Client: The target is the tape measure chaperone, with this sequence: MTREQYLTLCESLGQAPDPALLPAELEDFPEIVRVGITIYNNLLDQYVPGDLPAYIGKDKSSLPVLFEIYAITELVEKEFILNIINIFDTKAVQASKKRIEQLGKKSKTKPTTKPHSRPGGK

The starting minibinder is: MYRRKNALVEFFLEKPPKHPSPTANLLIEGMAEQLPEYLKELEELLDEGSEEVKKEYERVKKLSKRYMKFFKKWKKKAKKAEKKMKKFEKKAQ

Predicted starting complex, target first:
């Protein structure tokens, strides 16, 4: 749940926001964290081909160019951003494996009359 | 590069996020999952390793101990916040 969604729900319920529940936004993180997330999103996705393509993470070959573009020059900064990238990459791969596993367990007995569009692709 | 995997440890020990959030939880939990693997990699290199590998192993081992204490406290805080948020979401439905 985003901060905006939480505040909207509080307003609709007539409740004051609870500071302990207020979601952190990217604005609350240091710039280096935001840059790291931006760089991660600019890396190319990799999949194993097939009927249910498995996500295998980002292609890291463009990292030197992206570091240059975002003026990331210090080893400490590069290490910081690489940690962020690796965390997101690992989590995305794990989510892909879990999703494929769940689809394999559930037979496709559900009707196919659902809307053709799926909001929130990968 | 073996040192890449611990940079976020020092950041979170120095400036932990004040409040749980999806991004904060993901980064903090991800680092806690990666530290044991990094220590294992360094430990496997100790037999052949340079003095630099030994120093890095001891440094990371010390940081990992502090970080796991922090992570345990963070998990409790994040779980409480998640339960409160789920209860709040039920009221909104």

Consultant: The structures and binding effects discussed here are all computed predictions, and none is a measurement.

Client: Round 1 is A24L, in the binder's second helix, where the alanine grazes target F29. What happens?

Consultant: Predicted affinity is about level, so the parent sequence stays. Leucine does rest against target F29, but the fuller contact brings no clear benefit.

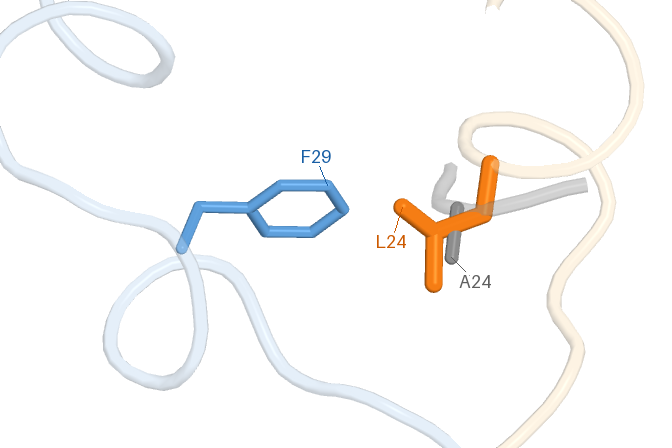
A24L beside target F29, with the old side chain gray, the new one orange and the target blue. Each close-up shows one of several predicted models, with close polar atoms joined by dashes; a bond that most other predictions lack is treated as absent in the text.

Client: Round 2 is K5A, in the binder's opening loop. The lysine only brushes target N83.

Consultant: The score hardly moves, and the edit is not kept. Alanine brushes that asparagine too, suggesting that the long, charged side chain contributes little here.

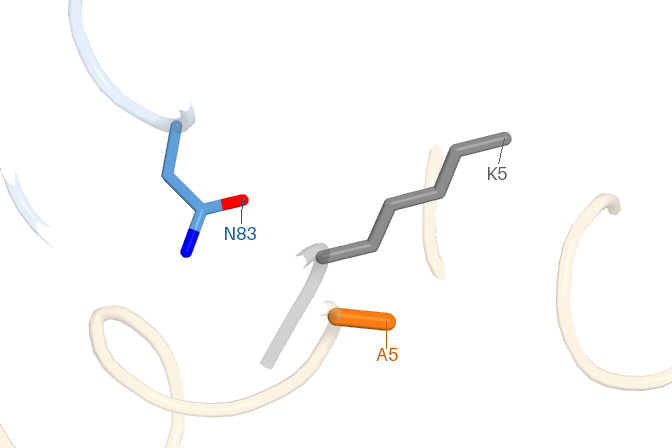
K5A beside target N83.

Client: What about L27E in round 3? This second-helix leucine lies against target I87 and F88.

Consultant: The variant is a poorer predicted binder and is dropped. It cannot be placed on the target with confidence, so its contacts are unknown. A likely reason is the cost of burying a charged carboxylate against hydrophobic side chains.

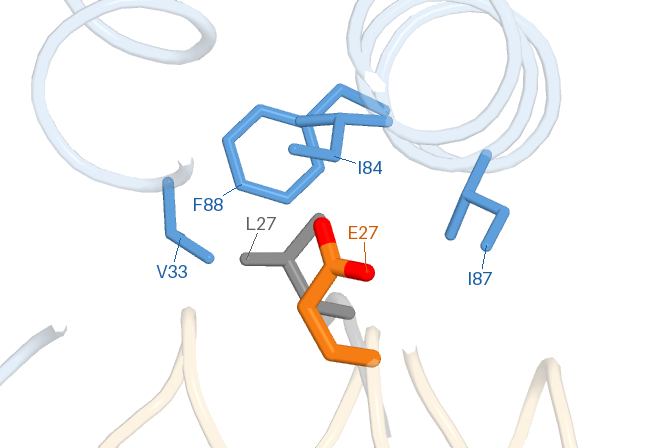
L27E with target V33, I84, I87 and F88.

Client: Round 4 is P20A. This binder loop proline lightly touches target L22, P23 and A24.

Consultant: Predicted binding is essentially unchanged, and the parent sequence stands. Alanine has no lasting contact with the target, so the proline's light touches seem dispensable.

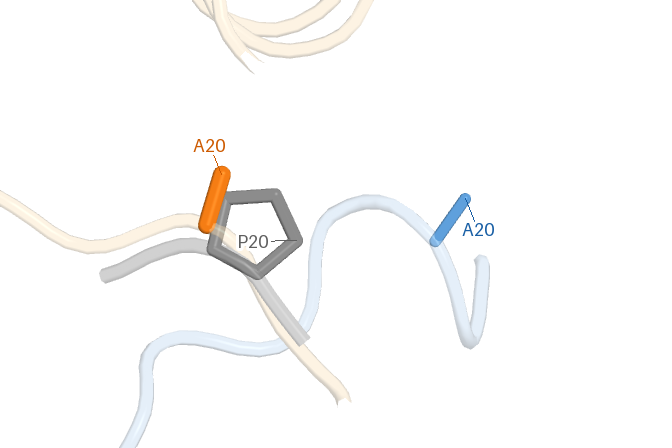
P20A on the binder, near the target's A20.

Client: Round 5 is Q34E, in the second helix, where glutamine skims target N86 and I87.

Consultant: The two score about alike, so glutamine stays. Glutamate skims target N83, N86, I87 and T90, and binder F11 picks up target V33. The charge is probably tolerated because it sits at the edge of the interface.

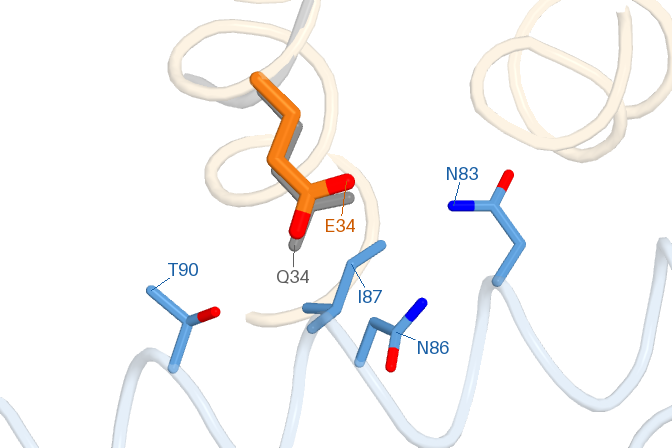
Q34E with target N83, N86, I87 and T90.

Client: Round 6 is F11K, in the first helix. The phenylalanine sits against target P30.

Consultant: This edit is predicted to strengthen binding, and it enters the parent sequence. Lysine lies against target F80. Binder H19 and S21 gain hydrogen bonds to the backbone of target A20 and A24 respectively, and binder P22 meets target M1, although binder M31 leaves target I87. Lysine's hydrocarbon stem can cover an aromatic ring while its charge stays in water, which may let the neighbouring loop settle more closely.

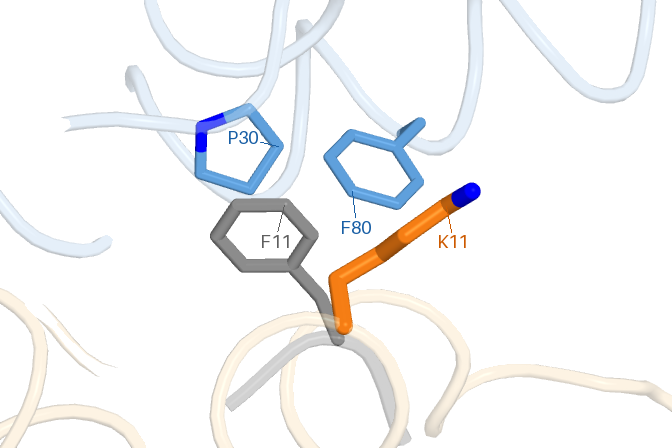
F11K with target P30 and F80.

Client: Round 7 is A92W, near the end of the third helix. The alanine contacts target L9 and L13.

Consultant: Predicted affinity falls, and the edit is discarded. Tryptophan keeps both leucines and adds target S12, but binder S21 loses its hydrogen bond to target A24, binder P22 leaves target T2, and binder E89 leaves target L9. The bulky ring may nudge the binder out of position.

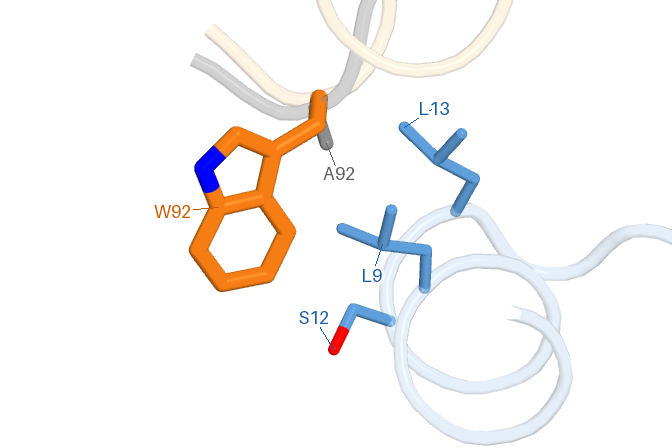
A92W with target L9, S12 and L13.

Client: Round 8 is N6V, in the opening loop, where asparagine makes no consistent target contact.

Consultant: The variant is superior by the score and becomes the parent sequence. Valine makes no consistent contact either, though binder R4 now reaches target V76. Any benefit looks indirect, perhaps because a branched side chain restricts the loop's shape.

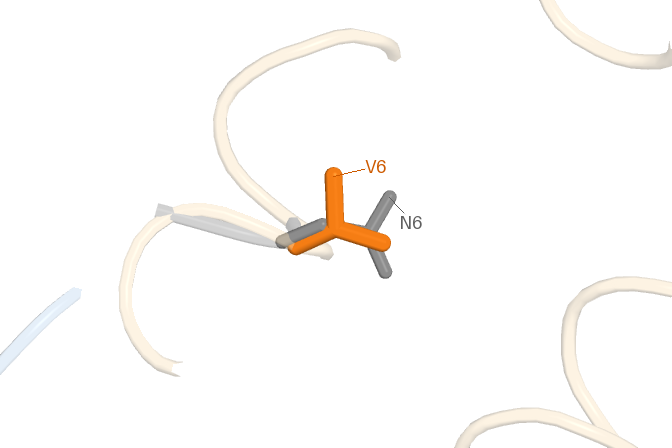
N6V, with no target residue close enough to draw.

Client: Round 9 is A7T, next along that loop. The alanine rests on target F80.

Consultant: It is expected to be a weaker binder, so alanine stays. Threonine still rests on target F80, while binder K11 loses the contact it has by now with target P30. That loss may matter, but the contacts at position 7 itself offer no explanation.

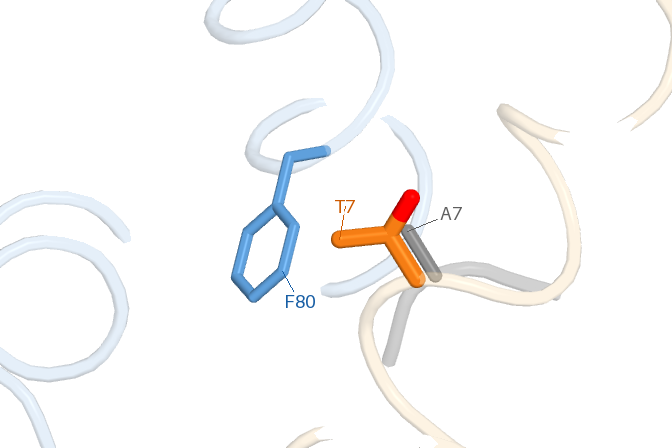
A7T beside target F80.

Client: Round 10 is P22Y, at the start of the second helix, where proline nestles against target M1 and T2.

Consultant: The edit is predicted to weaken binding and is left out. Tyrosine finds no stable partner, binder H19 loses its hydrogen bond and packing with target A20, and binder S21 leaves target P23. Binder T23 gains target F88, and binder K84 forms a salt bridge with target D18, evidently without compensating. Proline's rigid ring probably holds the preceding loop in place.

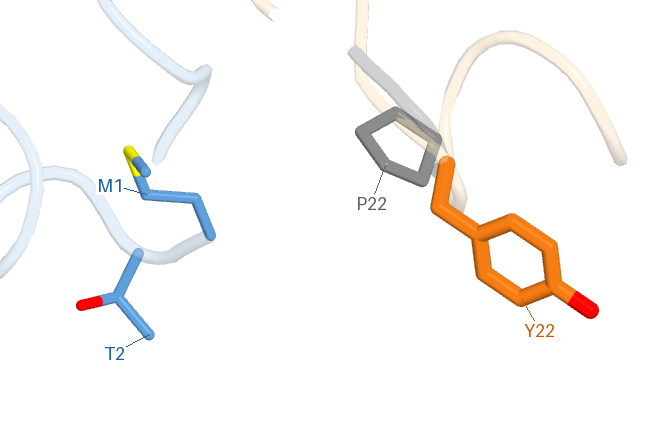
P22Y with target M1 and T2.

Client: Round 11 combines R4Y and A7V in the opening loop with T23L in the second helix. Beforehand, the arginine touches target V76 and E79, the alanine target F80, and the threonine target F29.

Consultant: Together they are inferior by the score, and none is kept. On the target, the tyrosine meets E79 and L82, the valine E79, F80 and N83, and the leucine L26, F29 and I37. Removing a positive charge beside target E79 could hurt, but no single edit can be blamed.

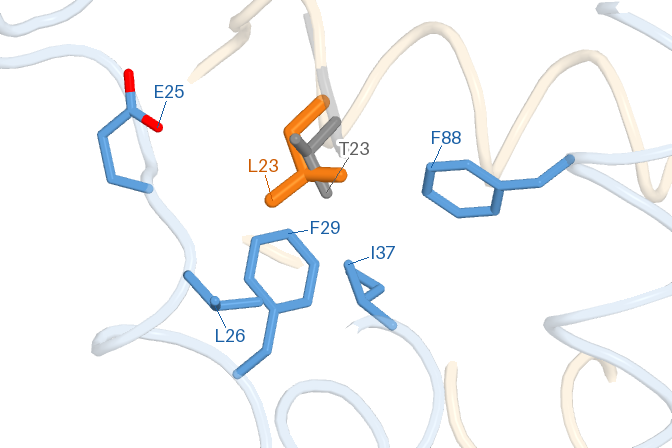
T23L with target E25, L26, F29, I37 and F88.

Client: Round 12 combines A7T and V9G in the opening loop with G30A in the second helix. The alanine rests on target F80, the valine has no regular partner, and the glycine grazes target I87 and K91.

Consultant: Predicted affinity rises, and all three join the parent sequence. Binder T7 only grazes target F80 and G9 remains free, while A30 fits against target I87. Binder V6 gains target F80 and binder L26 gains target I87. Meanwhile binder R4 leaves target V76, and binder E29 and E33 lose their salt bridges to target K91.

Alanine favors a helix more than glycine does and adds a methyl group to a hydrophobic patch, so G30A is a plausible contributor, but it is not tested alone. Since A7T by itself lowers predicted affinity, it may be a passenger or depend on its neighbours.

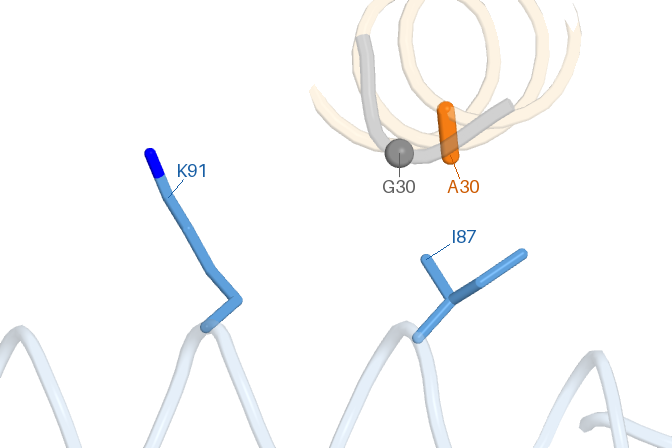
G30A with target I87 and K91.

Client: Round 13 is L27Y. The second-helix leucine still lies against target I87 and F88.

Consultant: This is a far poorer predicted binder, and leucine stays. Tyrosine keeps target F88 but trades I87 for V33 and I37. Taken with the glutamate result, this suggests a site that suits leucine's size and lack of polar groups.

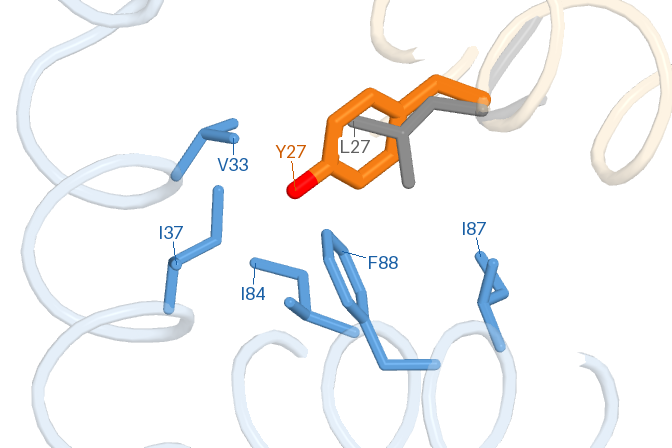
L27Y with target V33, I37, I84, I87 and F88.

Client: Round 14 brings S21E, A24V and L27A. The loop serine touches target P23 and A24, hydrogen bonding to the latter's backbone. In the second helix, the alanine now rests on target F29 and the leucine on target I87 and F88.

Consultant: Predicted affinity falls sharply, and the set is rejected. No reliable bound arrangement emerges. Shrinking binder L27 could leave a cavity, and glutamate may not fit where serine bonds, but their effects cannot be separated from each other or from the valine's.

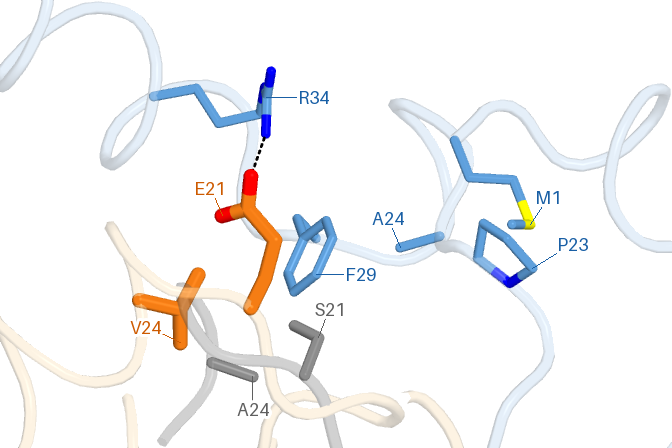
S21E and A24V with target M1, P23, A24, F29 and R34.

Client: Round 15 is P22S, replacing the helix-opening proline that sits against target M1 and T2.

Consultant: The variant is expected to be a weaker binder, so proline remains. Serine has no lasting contact, binder H19 again loses its hold on target A20, and binder M85 leaves target L21, though binder T23 gains target F88. A small replacement disturbs the loop much as a large one does, pointing to proline's shape and rigidity.

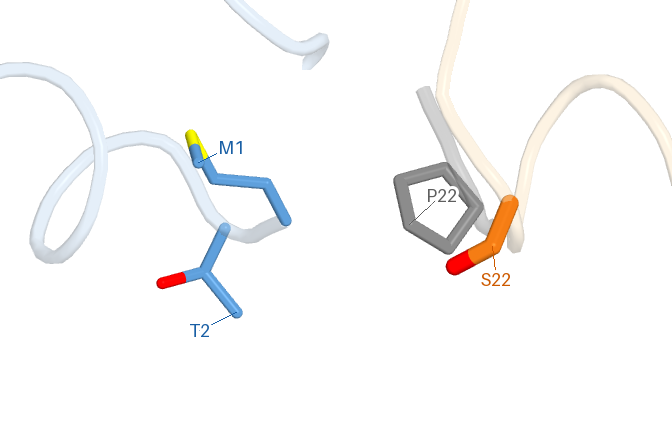
P22S with target M1 and T2.

Client: Round 16 is L8P, in the opening loop. The leucine lies against target F80 and I84.

Consultant: This is a better predicted binder, and it becomes the parent sequence. Proline has no persistent target contact, but binder F12 now meets target P30 and V33, and binder K15 hydrogen bonds to the backbone of target F29. Proline may reshape the approach to the first helix, letting these residues engage.

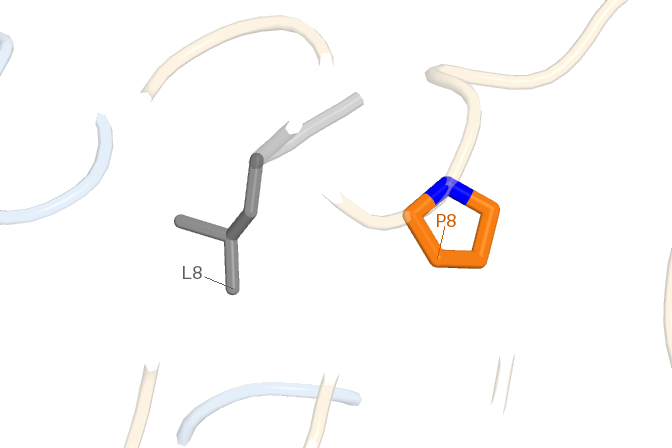
L8P, with the old binder laid onto the new pose and no target residue close enough to draw.

Client: Round 17 combines H19T, P22D and L26E. The loop histidine hydrogen bonds to the backbone of target P19 and A20 and touches target A20 and L22. In the second helix, the proline contacts target M1 and T2, and the leucine target I87, F88 and K91.

Consultant: The set is predicted to weaken binding greatly and is discarded. Its position on the target is too uncertain to assign contacts. Losing the histidine, losing the proline and putting a charge on a hydrophobic patch could each contribute.

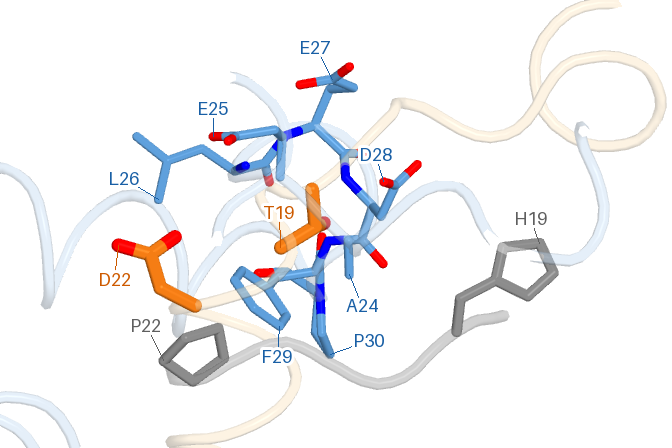
H19T and P22D, with the variant laid onto the earlier design's pose, beside target residues A24 through P30.

Client: Which design comes out best overall?

Consultant: The round 16 design, carrying N6V, A7T, L8P, V9G, F11K and G30A. It is expected to be a far stronger binder than the start, and its interface is predicted with confidence.

Its sequence is: MYRRKVTPGEKFLEKPPKHPSPTANLLIEAMAEQLPEYLKELEELLDEGSEEVKKEYERVKKLSKRYMKFFKKWKKKAKKAEKKMKKFEKKAQ

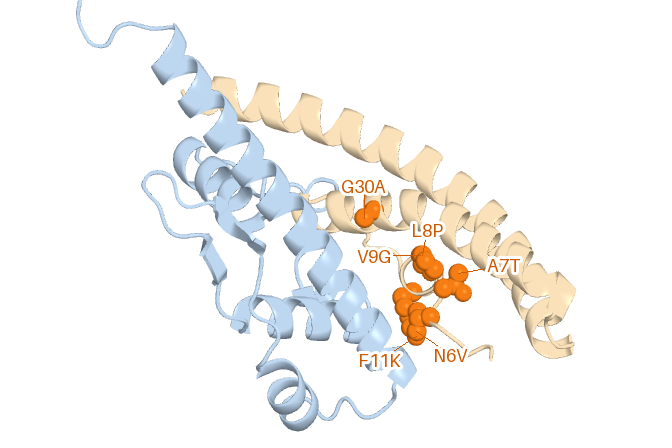
The final complex, with the target pale blue, the binder pale orange and side chains that differ from the start as orange spheres.

Client: What does this target want from a binder?

Consultant: The predictions favor compact hydrophobic side chains on target I84, I87 and F88, supplied by binder L26, L27 and A30. Leucine at 27 has the clearest support. They also favor a rigid proline at binder position 22, against target M1 and T2, with binder H19 and S21 hydrogen bonding to the backbone of target P19, A20 and A24.

Around target F29, P30, V33 and F80, the favored arrangement uses binder K11, F12 and K15, with V6 also covering F80. The opening loop seems to matter for its shape as well as its contacts. In the third helix, binder M85 and F88 cover the hydrophobic patch around target Y6, although neither is tested by an edit, and alanine is preferred to tryptophan at 92.

The predictions argue against charge or an aromatic ring at binder position 27, replacing proline 22, and bulk at 92. Extra contact alone, as with A24L, need not raise predicted affinity.